The binder covered a largely nonpolar surface of an alpha/beta hydrolase family protein from Hyphomicrobiales, where a strand ran between two helices. This nanobody laid its CDR3 loop along the strand, pairing backbone with backbone, while CDR1, CDR2 and the framework met the C-terminal helix and tail. None of these binders was made or assayed, so every structure and binding effect here is a prediction.

Target: MMGGRVASMIADEMLDAGKIAGLLCLGYPFHPPAKPTQLRTKHLAGLRTPTLIVQGTRDEFGTCDEVAGYELSDRIEILWLEDGDHDLKPRKSISGFSAADHLKTTAETVAAWAARLGA

Starting nanobody: QVQLVESGGGVVQPGRSLRLSCAASGSTRSINFEGWYRQAPGKQRELVASIIISTGKTNYADSVKGRFTISRDNSKNTMYLQMNSLKPEDTAVYYCYAAVFELFGGSILFFRIYWGQGTQVTVSS

Here is the predicted structure of the unmutated complex.
């Protein structure tokens, strides 16, 4: 499947052409599962396109602890959903959060982010 | 894929009211957010009001809170901005906008903004 790496590689071109205003990533695939050294991040350090990444803290494609060490453009904002997996789903018995809680947080964050991009 | 047509601008005296309309056509079911921006001469474009289509939740700039009201008639795909107690500083070109998230692939969405042509609002004595 064409993934976030391809989108990030063409996004600045599309932004410059006036075709998009930003990227929204619901679970960015920073690396393949179980292969944390195979990073797909080289285009992210210089990304000019405003980007919101919504990521679960235990996402197997890039956990919160792993991503803390990455070089990312200041145009990238990350919403970390506590105990979320790659589908942004928490384990309610462990975290106290339901999937519905995280969906609500995501919707509110996305709306606020999008409103700022119109400026 | 989305076309926006504003109307309702004009010249009014301070303290009066205007109602702006923004009719949307095309792929209107894909619209996630709508709202109004304004741009005064020599100034940056600023957000005035917005509405989340799915929830009806609204947001306003501090400078217009209590005076302006955004609303939507879903059956007509038309958004309105009721502007009461107008002041000279409200003078600007007002643009409606519609924001769409378009799936690129996997979990990646492109964010697009469509703009109307703008309608002039002038508040002067």
């Amino acid at each position: 499947m064409m993934g976030g790496r391809v989108a990030s590689m063409i996004a600045d071109e599309m932004l410059d052409a006036g075709k998009i205003a930003g990227l929204l990533c619901l679970g960015y695939p920073f690396h393949p599962p179980a292969k944390p050294t195979q990073l797909r991040t080289k285009h992210l350090a210089g990304l000019r396109t405003p980007t919101l990444i919504v990521q679960g803290t235990r996402d197997e494609f890039g956990t919160c602890d792993e991503v803390a060490g990455y070089e990312l453009s200041d145009r990238i904002e990350i919403l970390w959903l506590e105990d979320g997996d790659h589908d942004l789903k928490p384990r309610k018995s462990i975290s106290g959060f339901s999937a519905a809680d995280h969906l609500k947080t995501t919707a509110e964050t996305v709306a606020a982010w999008a409103a700022r991009l119109g400026a | 894929q989305v076309q926006l047509v504003e109307s309702g601008g004009g010249v009014v005296q301070p303290g009066r009211s205007l109602r702006l309309s923004c009719a949307a056509s095309g792929s209107t079911r894909s619209i996630n957010f709508e709202g109004w921006y304004r741009q005064a001469p020599g100034k940056q474009r600023e957000l005035v009001a917005s509405i989340i289509i799915s929830t009806g939740k609204t947001n306003y700039a501090d400078s217009v809170k209590g005076r302006f009201t955004i609303s939507r008639d879903n059956s007509k795909n038309t958004m309105y901005l009721q502007m009461n107690s107008l002041k000279p500083e409200d003078t600007a070109v007002y643009y409606c906008y519609a924001a769409v998230f378009e799936l690129f692939g996997g979990s990646i969405l492109f964010f697009r903004i469509y703009w109307g042509q703008g309608t002039q609002v002038t508040v002067s004595s």

Residues are numbered sequentially along each chain, not by an antibody scheme.

## Design 1: F111P/I113K

Binder F111 hydrogen-bonded through its backbone to target A21 and G22, its ring reaching W113, A114 and L117; binder I113 touched A21. Predicted affinity fell sharply, and no reliable pose emerged. Proline lacks the amide hydrogen used in strand pairing, and lysine brought charge to a nonpolar spot; either could have been responsible.

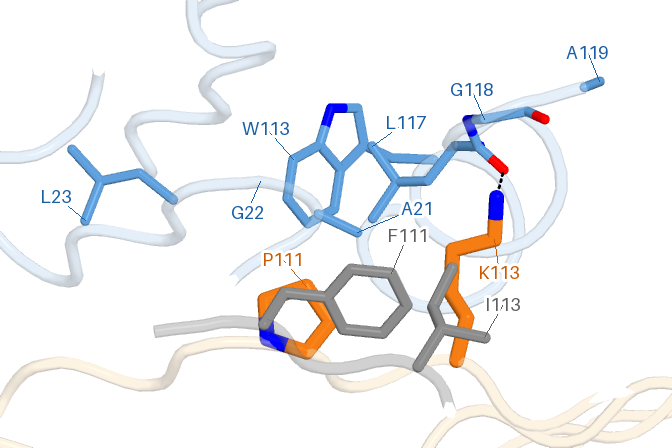
F111P/I113K near target A21, G22 and L117, with old side chains gray, new ones orange and target residues blue. In every panel, a dashed line is a polar contact in that particular model; some don't hold up in repeat predictions, and the text doesn't count them.

## Design 2: F110V/F111Y

Binder F110 lay against target A7, M14, I20 and L23, next to the strand-pairing F111. The modelled interaction was essentially unchanged, and the starting design remained the running best. Valine reached only I20, but tyrosine preserved the backbone bonds and binder I113 gained one to target K19, perhaps compensating.

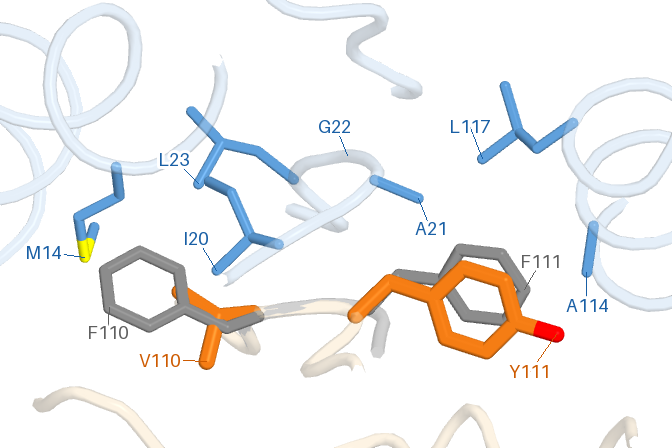
F110V/F111Y beside target M14, I20, G22 and L117.

## Design 3: F33V/L109D/F110I

Binder F33, in CDR1, rested on target A111 and A114. Binder L109 paired with target L24 and touched L26, while F110 covered the patch around I20. The calculation strongly disfavored this combination and gave no trustworthy pose. Burying aspartate against leucines was a plausible cause, though two rings disappeared too.

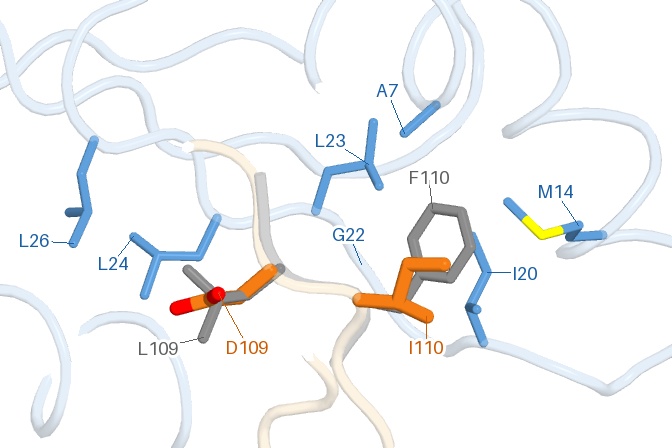
L109D/F110I with target I20, L23, L24 and L26.

## Design 4: F101W/G105I/G106Y

Binder F101 sat among target L24, V110 and W113; G105 had no lasting contact, and G106 grazed M1. The design was predicted to bind worse. Tryptophan retained only V110, isoleucine reached target G3, and tyrosine found no stable partner. The larger ring may have fitted poorly, or the loop may have needed its flexible glycines.

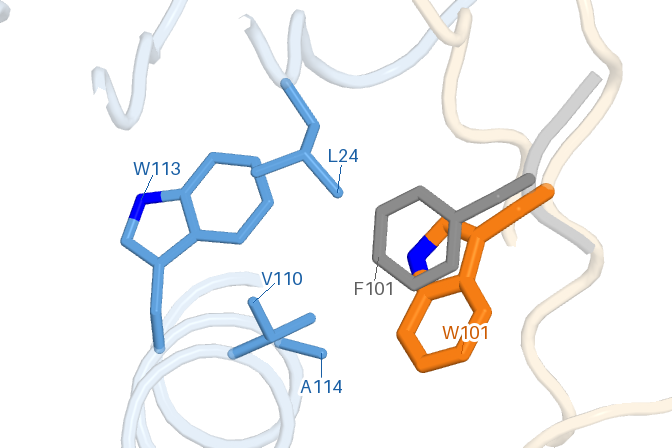
F101W among target L24, V110, W113 and A114.

## Design 5: L109K/F110D

These binder neighbors covered opposite faces of the target strand, L109 at L24 and L26, and F110 at I20 and L23. The modelled interaction became far weaker, with no dependable pose. Both charges probably would have shed water without finding a countercharge.

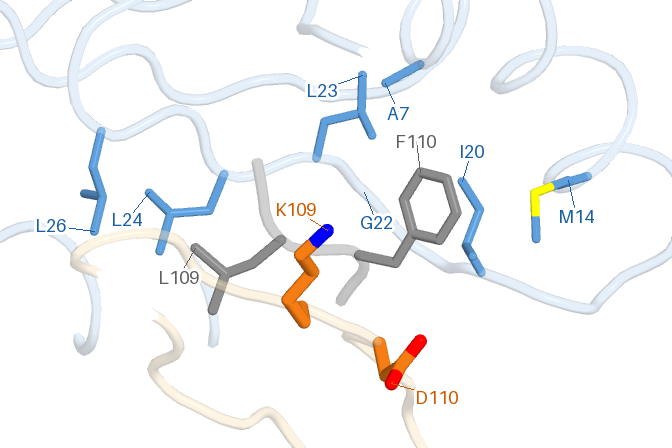
L109K/F110D laid onto the earlier design's pose, near target I20, L23, L24 and L26.

## Design 6: S107G/F111A

Binder S107 touched target L26 and hydrogen-bonded to the backbone of L26 and G27; F111 reached across to target A114 and L117. Predicted affinity rose, making this the running best. Both smaller residues kept their strand pairing, while binder F101 gained target A114 and binder I113 gained L117. Removing the ring may have let its neighbors settle closer, although neither mutation was tried alone.

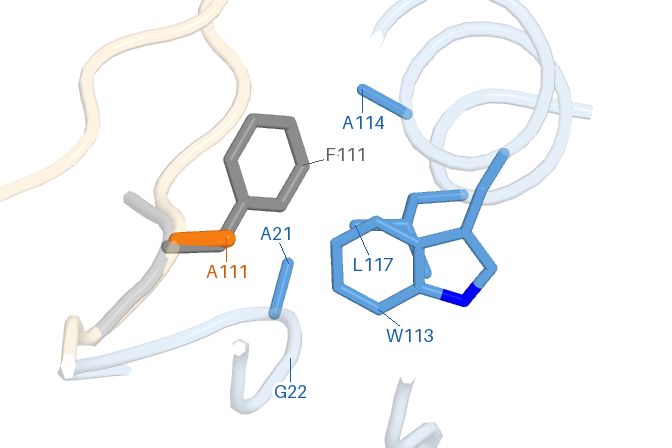
F111A beside target G22, W113, A114 and L117.

## Design 7: A99V/L109F/I113L

Binder A99 brushed target A114, L109 lay on L24 and L26, and I113 touched A21 and L117. The result was superior by the score, and all three mutations were carried forward. Each new residue kept the same partners, while framework Y37 and R45 gained hydrogen bonds to the target's tail. Subtly better nonpolar fit may have reseated the nanobody.

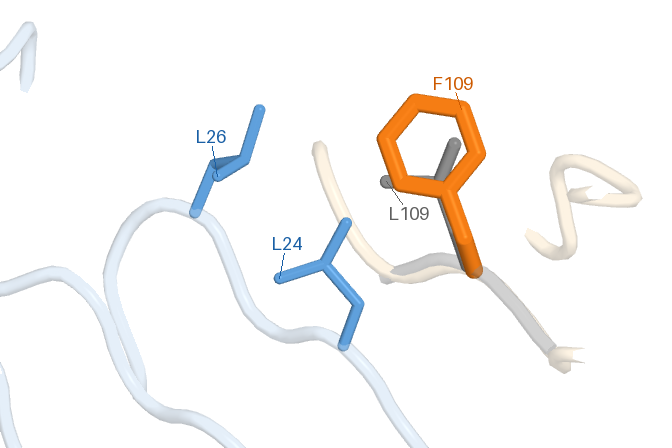
L109F against target L24 and L26.

## Design 8: F101Y/G107L/F109S

Binder F101 contacted target L24, V110, W113 and A114; G107 paired with L26, and F109 covered L24 and L26. This design was predicted to bind much worse. Leucine added contact with L26, but serine lost it, and tyrosine lost L24 and W113. Strand pairing survived, suggesting that backbone bonds needed nonpolar packing around them.

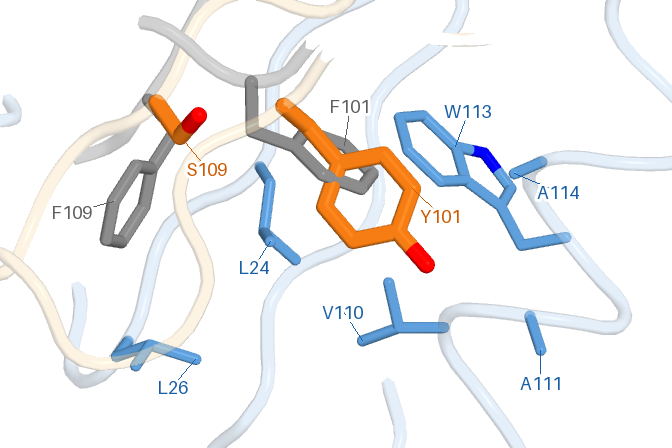
F101Y/F109S with target L24, L26, V110 and W113.

## Design 9: V99A/I108K

Binder V99 barely reached target A114, and I108 rested on G4 and C25. The modelled interaction got weaker. Lysine kept those contacts, added Y28 and hydrogen-bonded to G27, but binder Y37 lost its bonds to target G118 and A119. Partly burying a charge, or reverting to alanine, may have outweighed the gains.

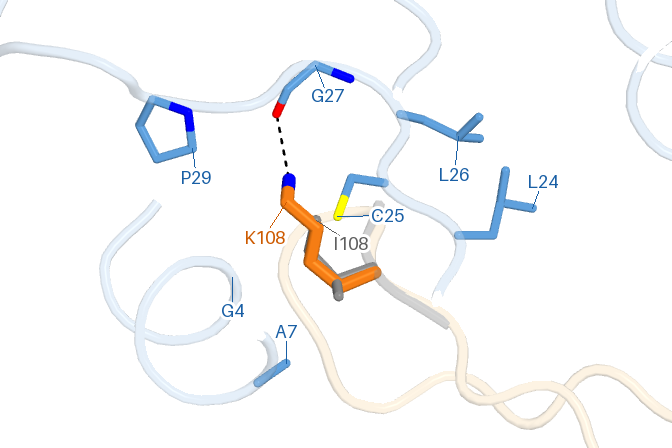
I108K near target G4, C25 and G27.

## Design 10: G107I/I108T/F110I

Binder G107 paired with target L26, I108 touched G4 and C25, and F110 spanned A7, I10, M14, I20 and L23. Predicted affinity held about level, leaving the running best in place. I110 kept only I20, but I107 added packing against L26, T108 hydrogen-bonded to G4, and binder F104 reached I10 and M14. These gains plausibly offset the missing ring.

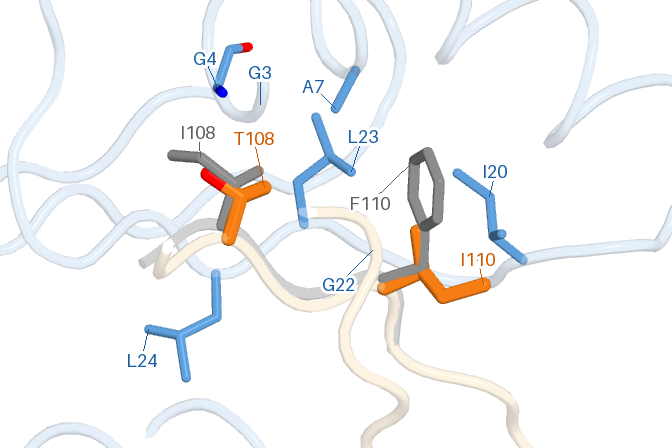
I108T/F110I beside target G4, A7, I20 and L23.

## Design 11: I52K/I108Y/A111Y

In CDR2, binder I52 touched target A111. Binder I108 lay on target G4 and C25, and the binder's own A111 met G22 and W113. The variant was far inferior by the score. Both tyrosines added contacts, but lysine made no lasting ones, binder F33 lost target A111, and Y37 lost hydrogen bonds. Extra bulk or charge may have displaced the binder from the C-terminal helix.

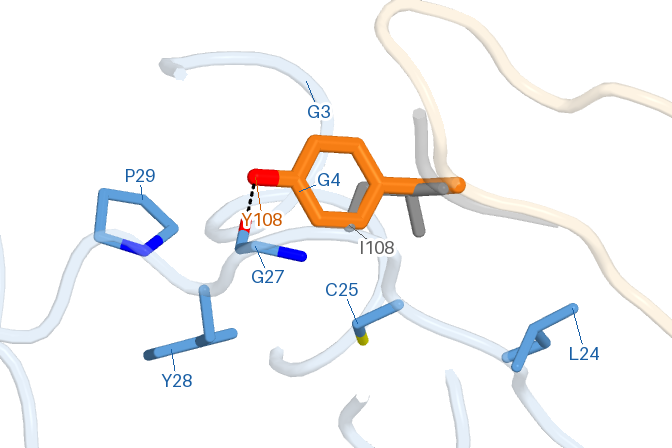
I108Y near target G3, G4, C25 and G27.

## Design 12: I52T/R112Y

Binder I52 leaned on target A111, and R112 hydrogen-bonded to the backbone of target K19. The calculation favored this pair, which became the running best. Threonine only skimmed A111, tyrosine lay against K19 and I20, and binder F33 gained target V110. A ring may have suited the lysine's hydrocarbon stem better than another positive charge did, though threonine could also have contributed.

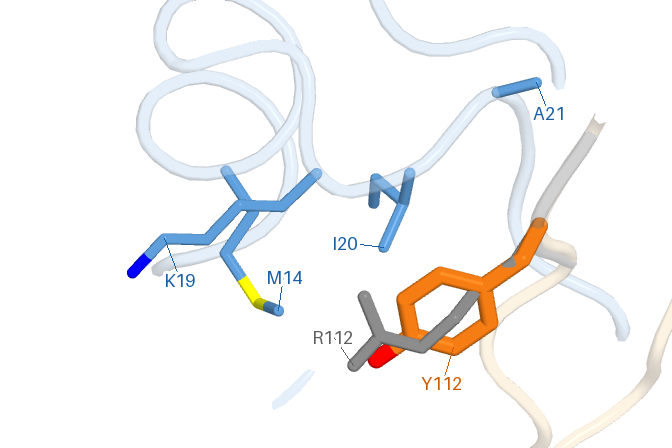
R112Y beside target K19 and I20.

## Design 13: F33G/L113T

Binder F33 covered target V110, A111 and A114, while L113 bridged A21 and L117. Predicted affinity dropped steeply. Glycine made no persistent contact and threonine kept only A21. Both mutations stripped nonpolar cover from the C-terminal helix, the likely cost.

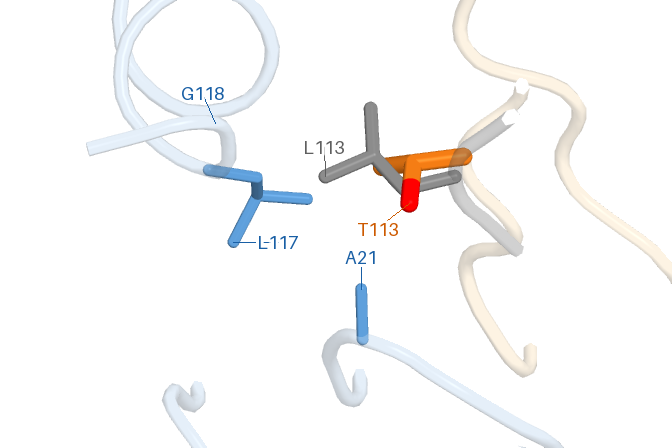
L113T with target A21, L117 and G118.

## Design 14: F33Y/L103A

Binder F33 lay on the target helix at V110, A111 and A114, whereas L103 had no regular partner. The design was comparable by the score and was not kept. Tyrosine preserved the ring's contacts and alanine stayed clear of the target, so the hydroxyl was apparently tolerated.

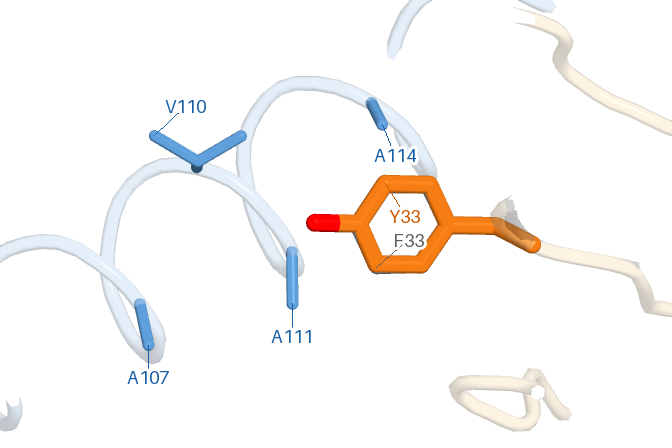
F33Y against target V110, A111 and A114.

## Design 15: F104L/G107M/L113P

Binder F104 touched target G3, V6 and A7, G107 paired with L26, and L113 met A21 and L117. The modelled interaction weakened greatly. Leucine shifted to target M2, methionine added packing on L26, and proline traded L117 for I20; binder Y37 also lost bonds to the tail. Reduced contact with both helices probably mattered.

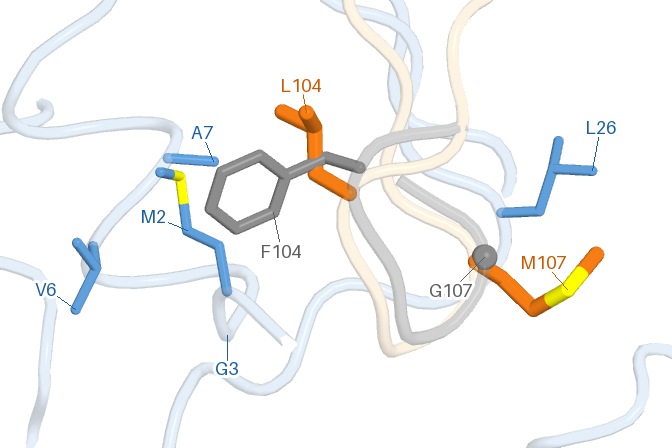
F104L/G107M near target M2, V6, A7 and L26.

## Design 16: R29D/F33Y/T55S

Binder R29 and T55 had no sustained target contact, and F33 rested on target V110, A111 and A114. Predicted affinity scarcely moved, and the running best stood. Tyrosine again kept the same partners, while the other two positions remained outside the interface, probably explaining the indifference.

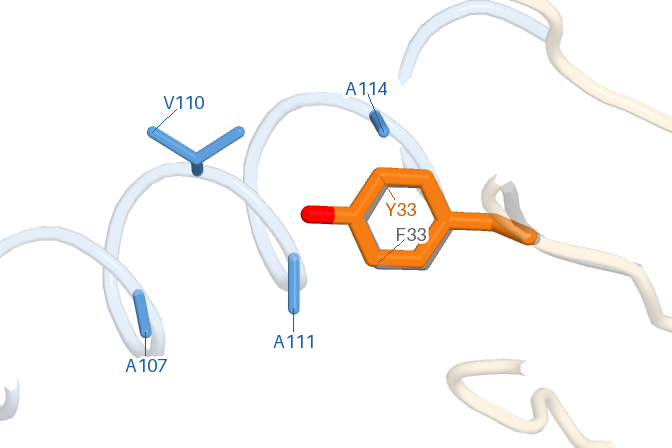
F33Y beside target A107, V110, A111 and A114.

## What the predictions favor

Design 12 was the overall best, with a confidently modelled interface and far stronger predicted binding than the start. It carried I52T/A99V/S107G/L109F/F111A/R112Y/I113L.

Final nanobody: QVQLVESGGGVVQPGRSLRLSCAASGSTRSINFEGWYRQAPGKQRELVASITISTGKTNYADSVKGRFTISRDNSKNTMYLQMNSLKPEDTAVYYCYAVVFELFGGGIFFAYLYWGQGTQVTVSS

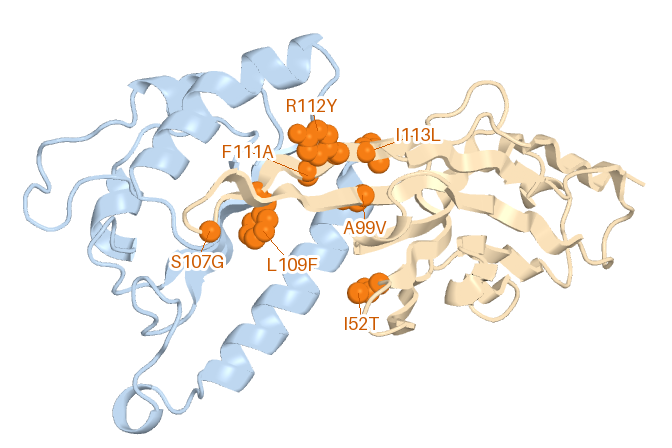
The final complex, with the target pale blue, the binder pale orange and side chains that differ from the start as orange spheres.

The predictions favor a CDR3 that pairs with target A21, G22, L24 and L26 through binder positions 111, 109 and 107. Alanine at 111 and glycine at 107 sufficed, although some larger residues were tolerated. Around this backbone, the calculation prefers nonpolar side chains: phenylalanine at 109 over target L24 and L26, phenylalanine at 101 by W113, isoleucine at 108 by C25, and leucine at 113 reaching L117. Binder F104 and F110 covered the N-terminal helix, though 110 could shrink alongside other changes.

At the edges, the predictions favor phenylalanine or tyrosine at binder 33, tyrosine at 112, and framework Y37 bonded to the target's tail. They argue against charge at 108 to 110, proline at 111 or 113, and small or polar replacements at 33, 109 and 113. Because mutations always came in groups, these preferences remain inferences.